The binder covered a helical surface of the UPF0033 domain-containing protein from Pseudoalteromonas. On this surface, a nonpolar patch of proline, phenylalanine, valine and tryptophan lay beside a more polar region of lysines, aspartate, arginine, tyrosine and histidine. All structures and binding effects described here were computed, and none was measured.

Target sequence: MSLFKTKNEEPKVIDLRGYQCPQLFVQFKWQLKSMCVGRIRFIYSDAQDISDVKRYLCGHSYHHACLNEGTFNYIEVHVTDV

Starting sequence of the 80-residue minibinder: SRLRALKALMVNFMRQLPGVSELQIRALQFIMSDDDPHEMRIAAAWARSVAERQNRAHGNSPVLQRFIDRKDREIARFFQ

Structure prediction before any mutation:
Amino acid sequence: MSLFKTKNEEPKVIDLRGYQCPQLFVQFKWQLKSMCVGRIRFIYSDAQDISDVKRYLCGHSYHHACLNEGTFNYIEVHVTDV
Amino acid sequence: SRLRALKALMVNFMRQLPGVSELQIRALQFIMSDDDPHEMRIAAAWARSVAERQNRAHGNSPVLQRFIDRKDREIARFFQ
């Protein structure tokens, strides 16, 4: 019965848990800058150092939120046109 | 310019390593595209990590290791 459900603006999900610094930041920036407009979620674990990710988002004034769902952490970024 | 010289130094360093692909070179240039000093330091750290990986994959050559260390010092001078 849900085959015709229209999903409105689901975020793009990028799993960063396979990377360590500095490769983690490389993958993050690559995926973020490939995004046009919309929401993107970056999954990371407590074992990963994401300080460069947070520094980048704050330094470039991206609207973002850190979310925690069970054993997973997310940073959701809102990419706007201007 | 000093910034252009740093970018060229890092790109040339990567191109002189065994086993580095053109995609890796373009990724390095992409990291440096915003001209942000902190991101330039991250790019240098990433280039070093790629170089260390390639040296391990090619037998842990002492000659290649000395080259890597010298280039890392040359790059580091730009952050003084």
């Amino acid at each position: 019965m849900s085959l015709f459900k229209t999903k409105n603006e689901e975020p793009k999900v990028i799993d960063l848990r396979g990377y360590q610094c500095p490769q983690l930041f490389v993958q993050f920036k690559w995926q973020l800058k490939s995004m046009c407009v919309g929401r993107i979620r970056f999954i990371y674990s407590d074992a990963q150092d994401i300080s460069d990710v947070k520094r980048y988002l704050c330094g470039h004034s991206y609207h973002h939120a850190c979310l925690n769902e069970g054993t997973f952490n997310y940073i959701e970024v809102h990419v706007t046109d201007v | 310019s000093r910034l252009r010289a740093l970018k060229a130094l890092m790109v040339n360093f990567m191109r002189q390593l065994p086993g580095v692909s053109e995609l890796q070179i373009r990724a390095l240039q992409f990291i440096m595209s915003d001209d942000d000093p902190h991101e330039m330091r991250i790019a240098a750290a990433w280039a070093r990590s790629v170089a260390e990986r390639q040296n391990r994959a090619h037998g842990n050559s002492p000659v290649l290791q000395r080259f890597i260390d010298r280039k890392d010092r040359e790059i580091a001078r730009f952050f003084q």

In the starting model, the binder's second helix lay against target Val26, Lys29, Trp30 and Lys33. Its third helix reached from target Pro22 and Gln23, across Phe25, to Asp52, Arg55 and Tyr56, and the loop between the two helices also met the target. Each candidate carried one mutation and was compared with the parent sequence, meaning the best design up to that point.

## Candidate 1: I31R

Against the target, the I31R variant was predicted to perform far worse than the parent sequence. Binder Ile31, in the second helix, had rested against target Val26 while its backbone hydrogen-bonded to target Lys29. With arginine, the binder could not be placed reliably, so there were no new contacts to interpret. A long, charged side chain probably suited this nonpolar site poorly. Isoleucine was retained.

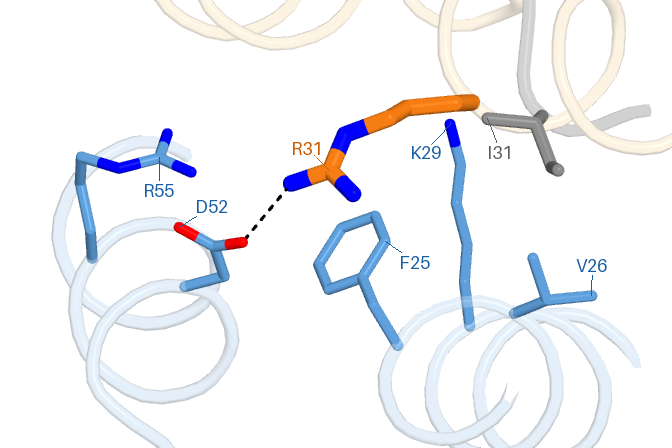
The I31R site is shown with the old side chain in gray, the new one in orange, and target Phe25, Val26, Lys29, Asp52 and Arg55 in blue. Here and below, any dashes link polar atoms that lie close in one sampled model; the text counts only contacts that most of the models share.

## Candidate 2: A27Q

The complex formed with the binder bearing A27Q was predicted to be far tighter than that of the parent sequence. Alanine in the second helix had only grazed target Trp30, whereas glutamine packed against it. Binder Arg26 also came to lie on that tryptophan, and binder Phe30 exchanged its packing on target Lys29 for a backbone hydrogen bond. Fuller coverage of the broad indole ring plausibly accounted for the gain. A27Q was carried forward.

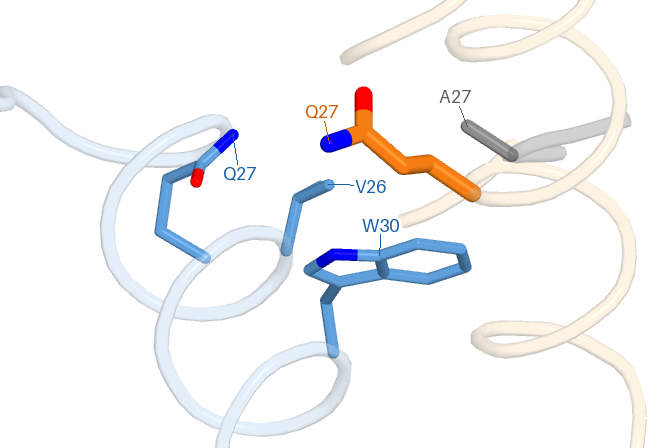
A27Q is shown with target Val26, Gln27 and Trp30.

## Candidate 3: W46Y

Applied to this binder, W46Y was predicted to be neutral for binding. Tyrosine at this third-helix position covered target Pro22, Gln23 and Val26, as tryptophan had. Elsewhere, binder Phe30 and Ile31 gained packing, while binder Asp36 lost a salt bridge to target Arg55. Either aromatic ring apparently offered enough surface for this patch, and the parent sequence kept tryptophan.

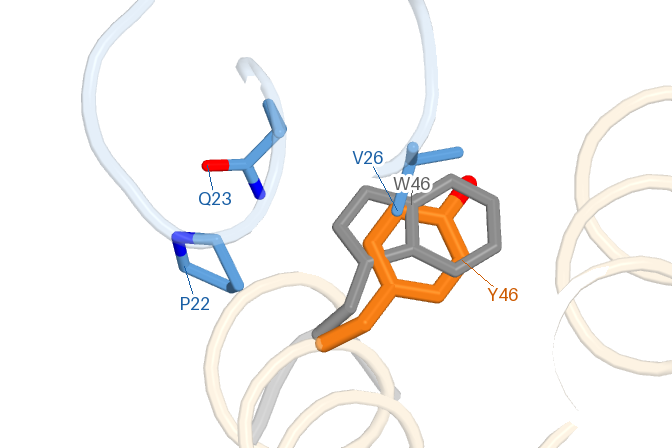
W46Y is shown with target Pro22, Gln23 and Val26.

## Candidate 4: F30T

The F30T variant outperformed the parent sequence in the predictions. Threonine in the second helix preserved the packing on target Trp30 and Lys33 but lacked phenylalanine's backbone hydrogen bond to target Lys29. Binder Ile31 now packed against that lysine, while binder Asp34 lost its salt bridge to it and a hydrogen bond to target Tyr56. These mixed changes did not clearly explain the gain, although a compact side chain may have fitted more easily between the lysines. F30T was carried forward.

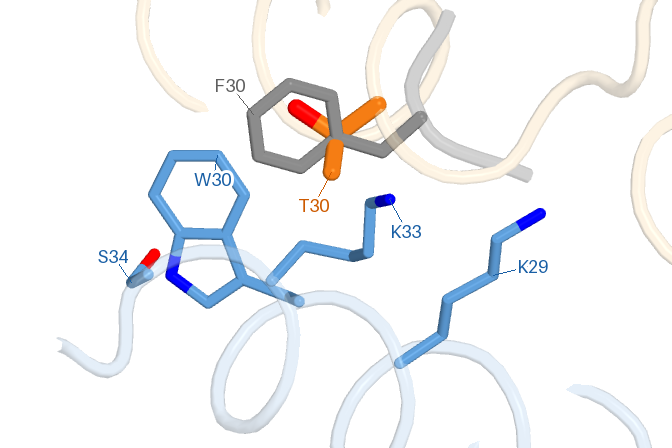
F30T is shown with target Lys29, Trp30, Lys33 and Ser34.

## Candidate 5: E39D

With E39D, the modelled complex was likely tighter than with the parent sequence. Glutamate in the third helix had lain against target Phe25 and Tyr56 and formed a salt bridge with target Lys29. Aspartate kept these contacts and added a salt bridge to target Arg55, suggesting that the shorter side chain placed its carboxylate better between the positive charges. Binder Asp34 also regained its salt bridge to target Lys29, and binder Gln27 and Thr30 gained packing on target Val26 and Lys29, respectively. E39D joined the parent sequence.

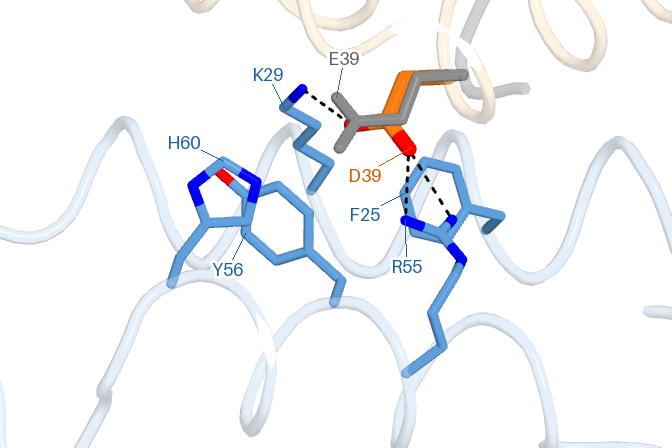
E39D is shown with target Phe25, Lys29, Arg55, Tyr56 and His60.

## Candidate 6: I42N

The I42N mutation was predicted to be highly detrimental to binding. Isoleucine in the third helix had sat against target Phe25 and Asp52. Asparagine still met the phenylalanine and formed a hydrogen bond to the aspartate. That bond presumably could not repay the cost of removing water from an amide and giving up hydrocarbon surface beside an aromatic ring. Isoleucine stayed.

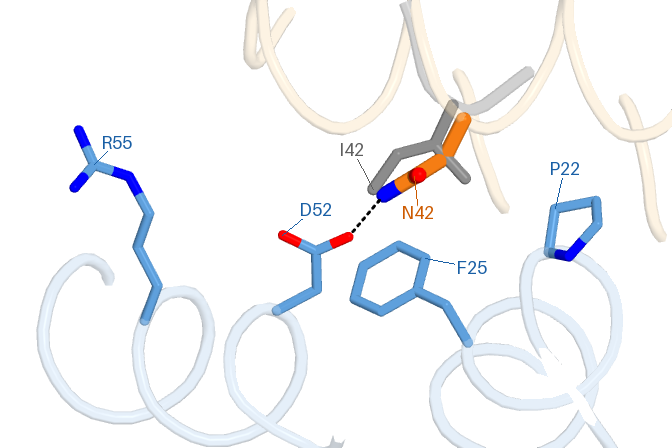
I42N is shown with target Pro22, Phe25, Asp52 and Arg55.

## Candidate 7: D34H

Against the target, the D34H variant was computed to fare far worse than the parent sequence. Aspartate in the binder's loop had formed salt bridges with target Lys29 and Lys33, hydrogen-bonded to target Tyr56, and lain against that tyrosine and target His60. Histidine hydrogen-bonded to target Lys33 and Tyr56 and touched target Lys33 and His60, but it made neither salt bridge. Hydrogen bonds seemed a poor substitute for negative charge beside the lysines, and aspartate was kept.

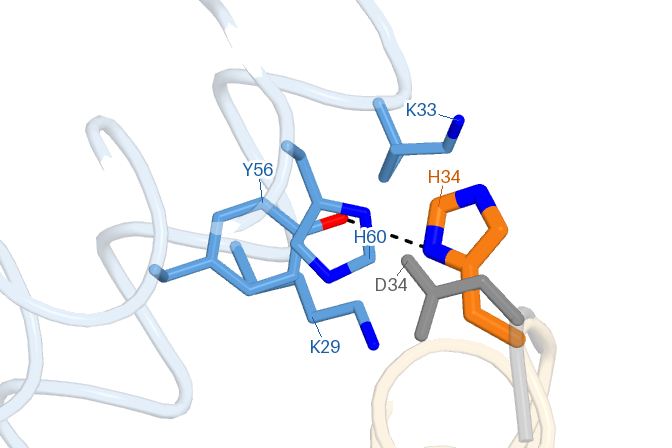
D34H is shown with target Lys29, Lys33, Tyr56 and His60.

## Candidate 8: D39Y

The binder bearing D39Y was expected to form a looser complex than the parent sequence did. Tyrosine packed against target Phe25, Arg55 and Tyr56 and hydrogen-bonded to the backbone of the last, but aspartate's salt bridges to target Lys29 and Arg55 were gone. In the loop, binder Asp34 lost its salt bridge to target Lys33, and binder Asp36 lost its bonds to target Arg55 and His60. The bulky, neutral ring thus appeared to disturb a wider charged network. The mutation was not kept.

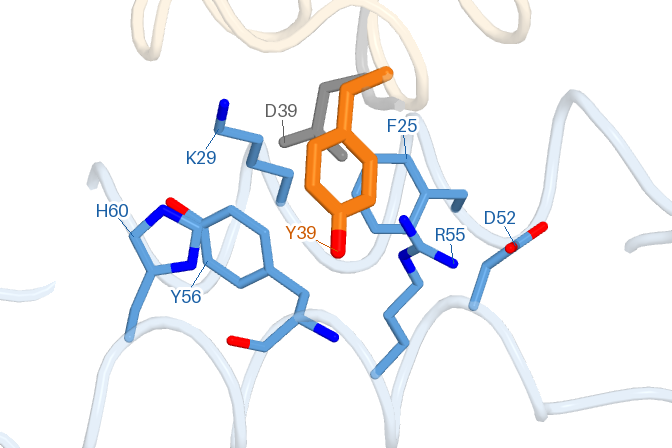
D39Y is shown with target Phe25, Lys29, Asp52, Arg55, Tyr56 and His60.

## Candidate 9: T30Y

In this binder, T30Y was predicted to harm binding. Threonine had packed against target Lys29, Trp30 and Lys33. Tyrosine kept the latter two contacts but met the first through a backbone hydrogen bond, just as phenylalanine had before F30T. Both aromatic residues ranked below threonine, which supported the inference that this site preferred a smaller side chain. Threonine remained.

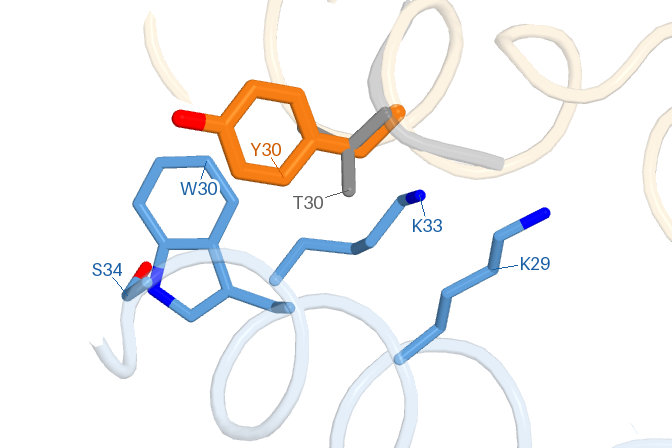
T30Y is shown with target Lys29, Trp30, Lys33 and Ser34.

## Candidate 10: Q27I

The Q27I variant performed on par with the parent sequence in the predictions. Isoleucine still covered target Trp30, although it lost glutamine's contact with target Val26. Binder Ser49 gained a hydrogen bond to target Gln23, while binder Thr30 lost its packing on target Lys29 and binder Asp34 its salt bridge to target Lys33. Together with A27Q, this suggested that reaching the tryptophan mattered more than having an amide. Glutamine was retained.

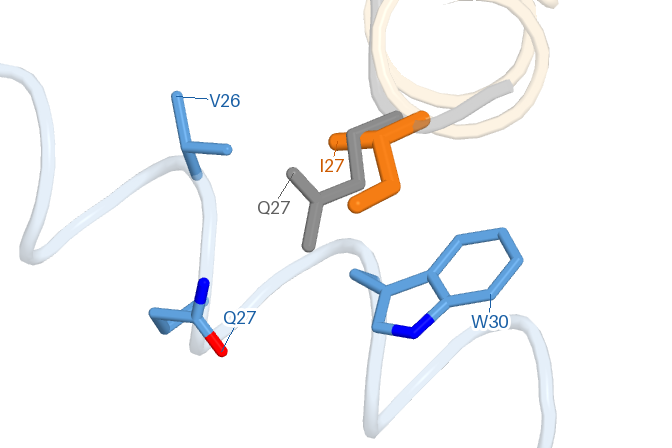
Q27I is shown with target Val26, Gln27 and Trp30.

## Candidate 11: L23F

With L23F, the modelled complex was likely about as tight as with the parent sequence. Leucine and phenylalanine at this second-helix position both leaned on target Trp30. The aromatic ring found no further partner and apparently added little, so leucine stayed.

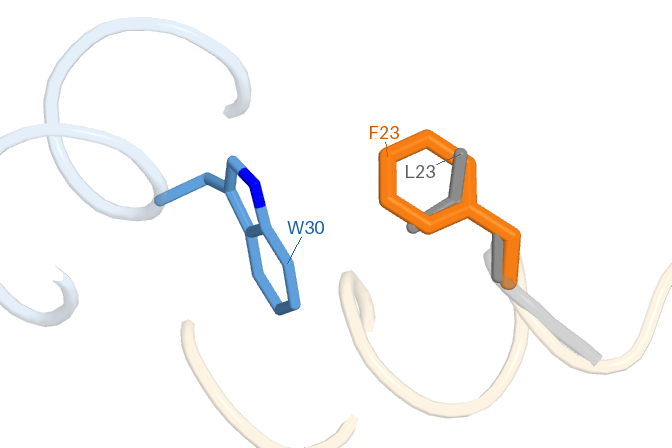
L23F is shown with target Trp30.

## Candidate 12: D36P

The D36P mutation was predicted to be detrimental to binding. Aspartate in the loop had formed a salt bridge with target Arg55 and a hydrogen bond with target His60, whereas proline made no lasting contact. Binder Gln27 also lost its packing on target Val26, as did binder Asp39 on target Tyr56. Removal of the carboxylate was a likely cause, although proline's constrained backbone may also have altered the loop. Aspartate was kept.

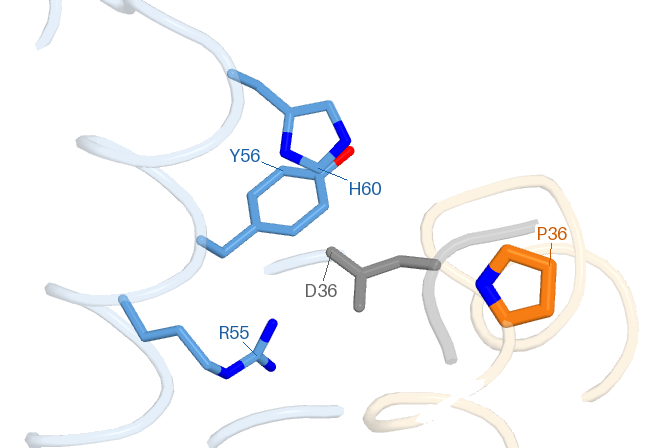
D36P is shown with target Arg55, Tyr56 and His60.

## Candidate 13: L23E

Against the target, the L23E variant was computed to do about as well as the parent sequence. Glutamate only brushed target Trp30, where leucine had packed against it. Since neither this change nor phenylalanine made much difference, the contact was probably peripheral. The parent sequence was unchanged.

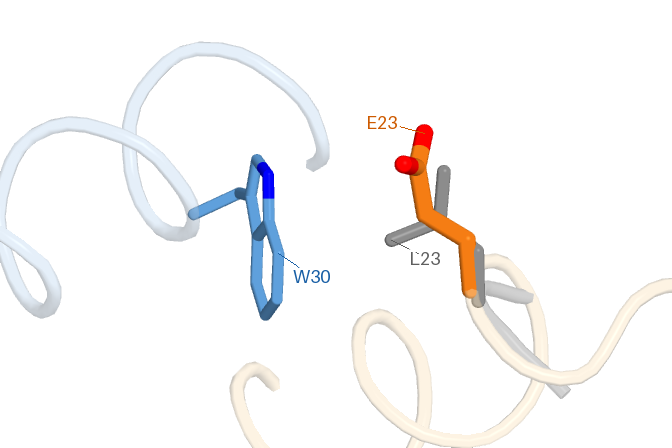
L23E is shown with target Trp30.

## Candidate 14: A45L

The complex formed by the A45L binder was expected to be about as stable as that of the parent sequence. Alanine in the third helix had scarcely reached target Pro22, and leucine made fuller contact with it. The contacts did not reveal why this added packing brought no benefit. Alanine remained.

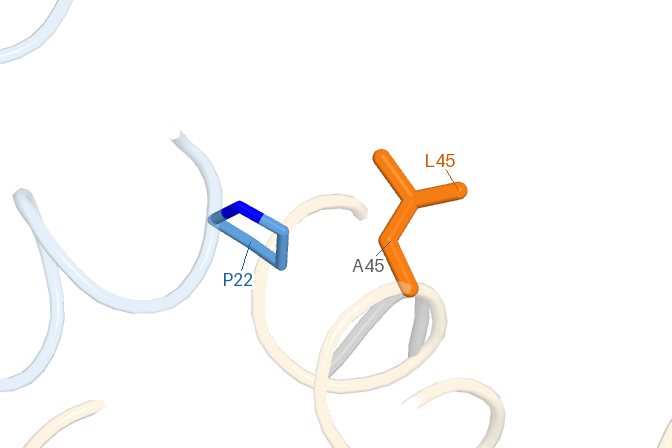
A45L is shown with target Pro22.

## Candidate 15: D34E

Applied to the binder's loop, D34E was predicted to be neutral for binding. Glutamate reproduced aspartate's salt bridges to target Lys29 and Lys33, its hydrogen bond to target Tyr56, and its packing against target Tyr56 and His60. Set beside D34H, this implied that charge mattered more here than exact length. Aspartate was retained.

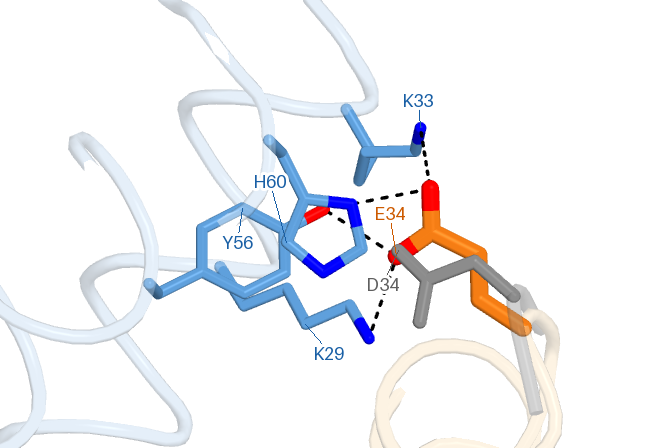
D34E is shown with target Lys29, Lys33, Tyr56 and His60.

## Candidate 16: H38D

The H38D variant roughly matched the parent sequence in predicted performance. Histidine and aspartate at this third-helix position both rested against target Arg55, and the new carboxylate formed no salt bridge with it. Mere proximity to an opposite charge was apparently not enough to help. Histidine stayed.

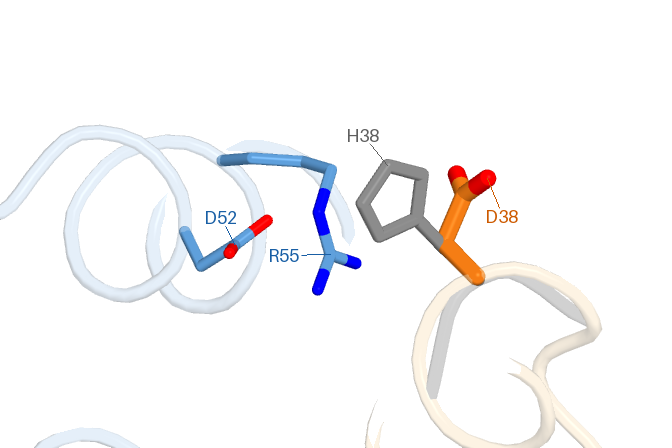
H38D is shown with target Asp52 and Arg55.

## The final design and the target's preferences

The best design combined A27Q, F30T and E39D, and it was predicted to bind far better than the starting sequence, with a confidently modelled interface.

Final sequence: SRLRALKALMVNFMRQLPGVSELQIRQLQTIMSDDDPHDMRIAAAWARSVAERQNRAHGNSPVLQRFIDRKDREIARFFQ

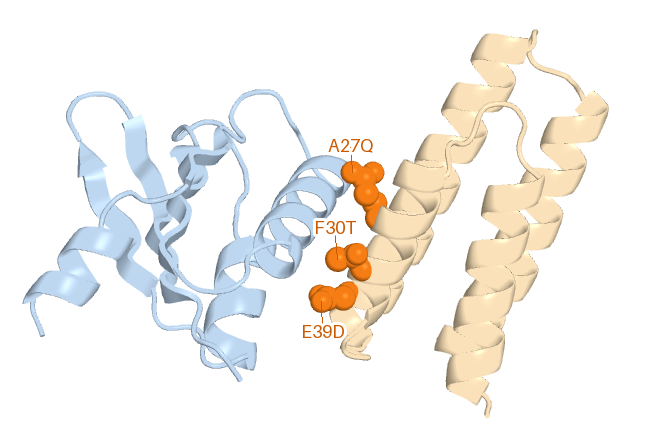
The whole final complex is shown with the target in pale blue, the binder in pale orange, and the side chains that differ from the start as orange spheres.

On the nonpolar patch, the predictions favored hydrophobic side chains at binder positions 31 and 42, where isoleucines met target Val26 and Phe25. They also favored a residue at binder position 27 large enough to cover target Trp30, either glutamine or isoleucine, and a compact threonine at binder position 30. Tryptophan and tyrosine served about equally at binder position 46, over target Pro22, Gln23 and Val26.

In the polar region, the predictions favored a cluster of binder carboxylates: aspartate or glutamate at position 34, and aspartate at positions 36 and 39. Together these engaged target Lys29, Lys33, Arg55, Tyr56 and His60. Binder positions 23, 38 and 45 tolerated the mutations tried. The changes to avoid, according to the predictions, were charged or polar replacements for the two isoleucines, an aromatic ring at binder position 30, and the removal of any carboxylate from the acidic cluster.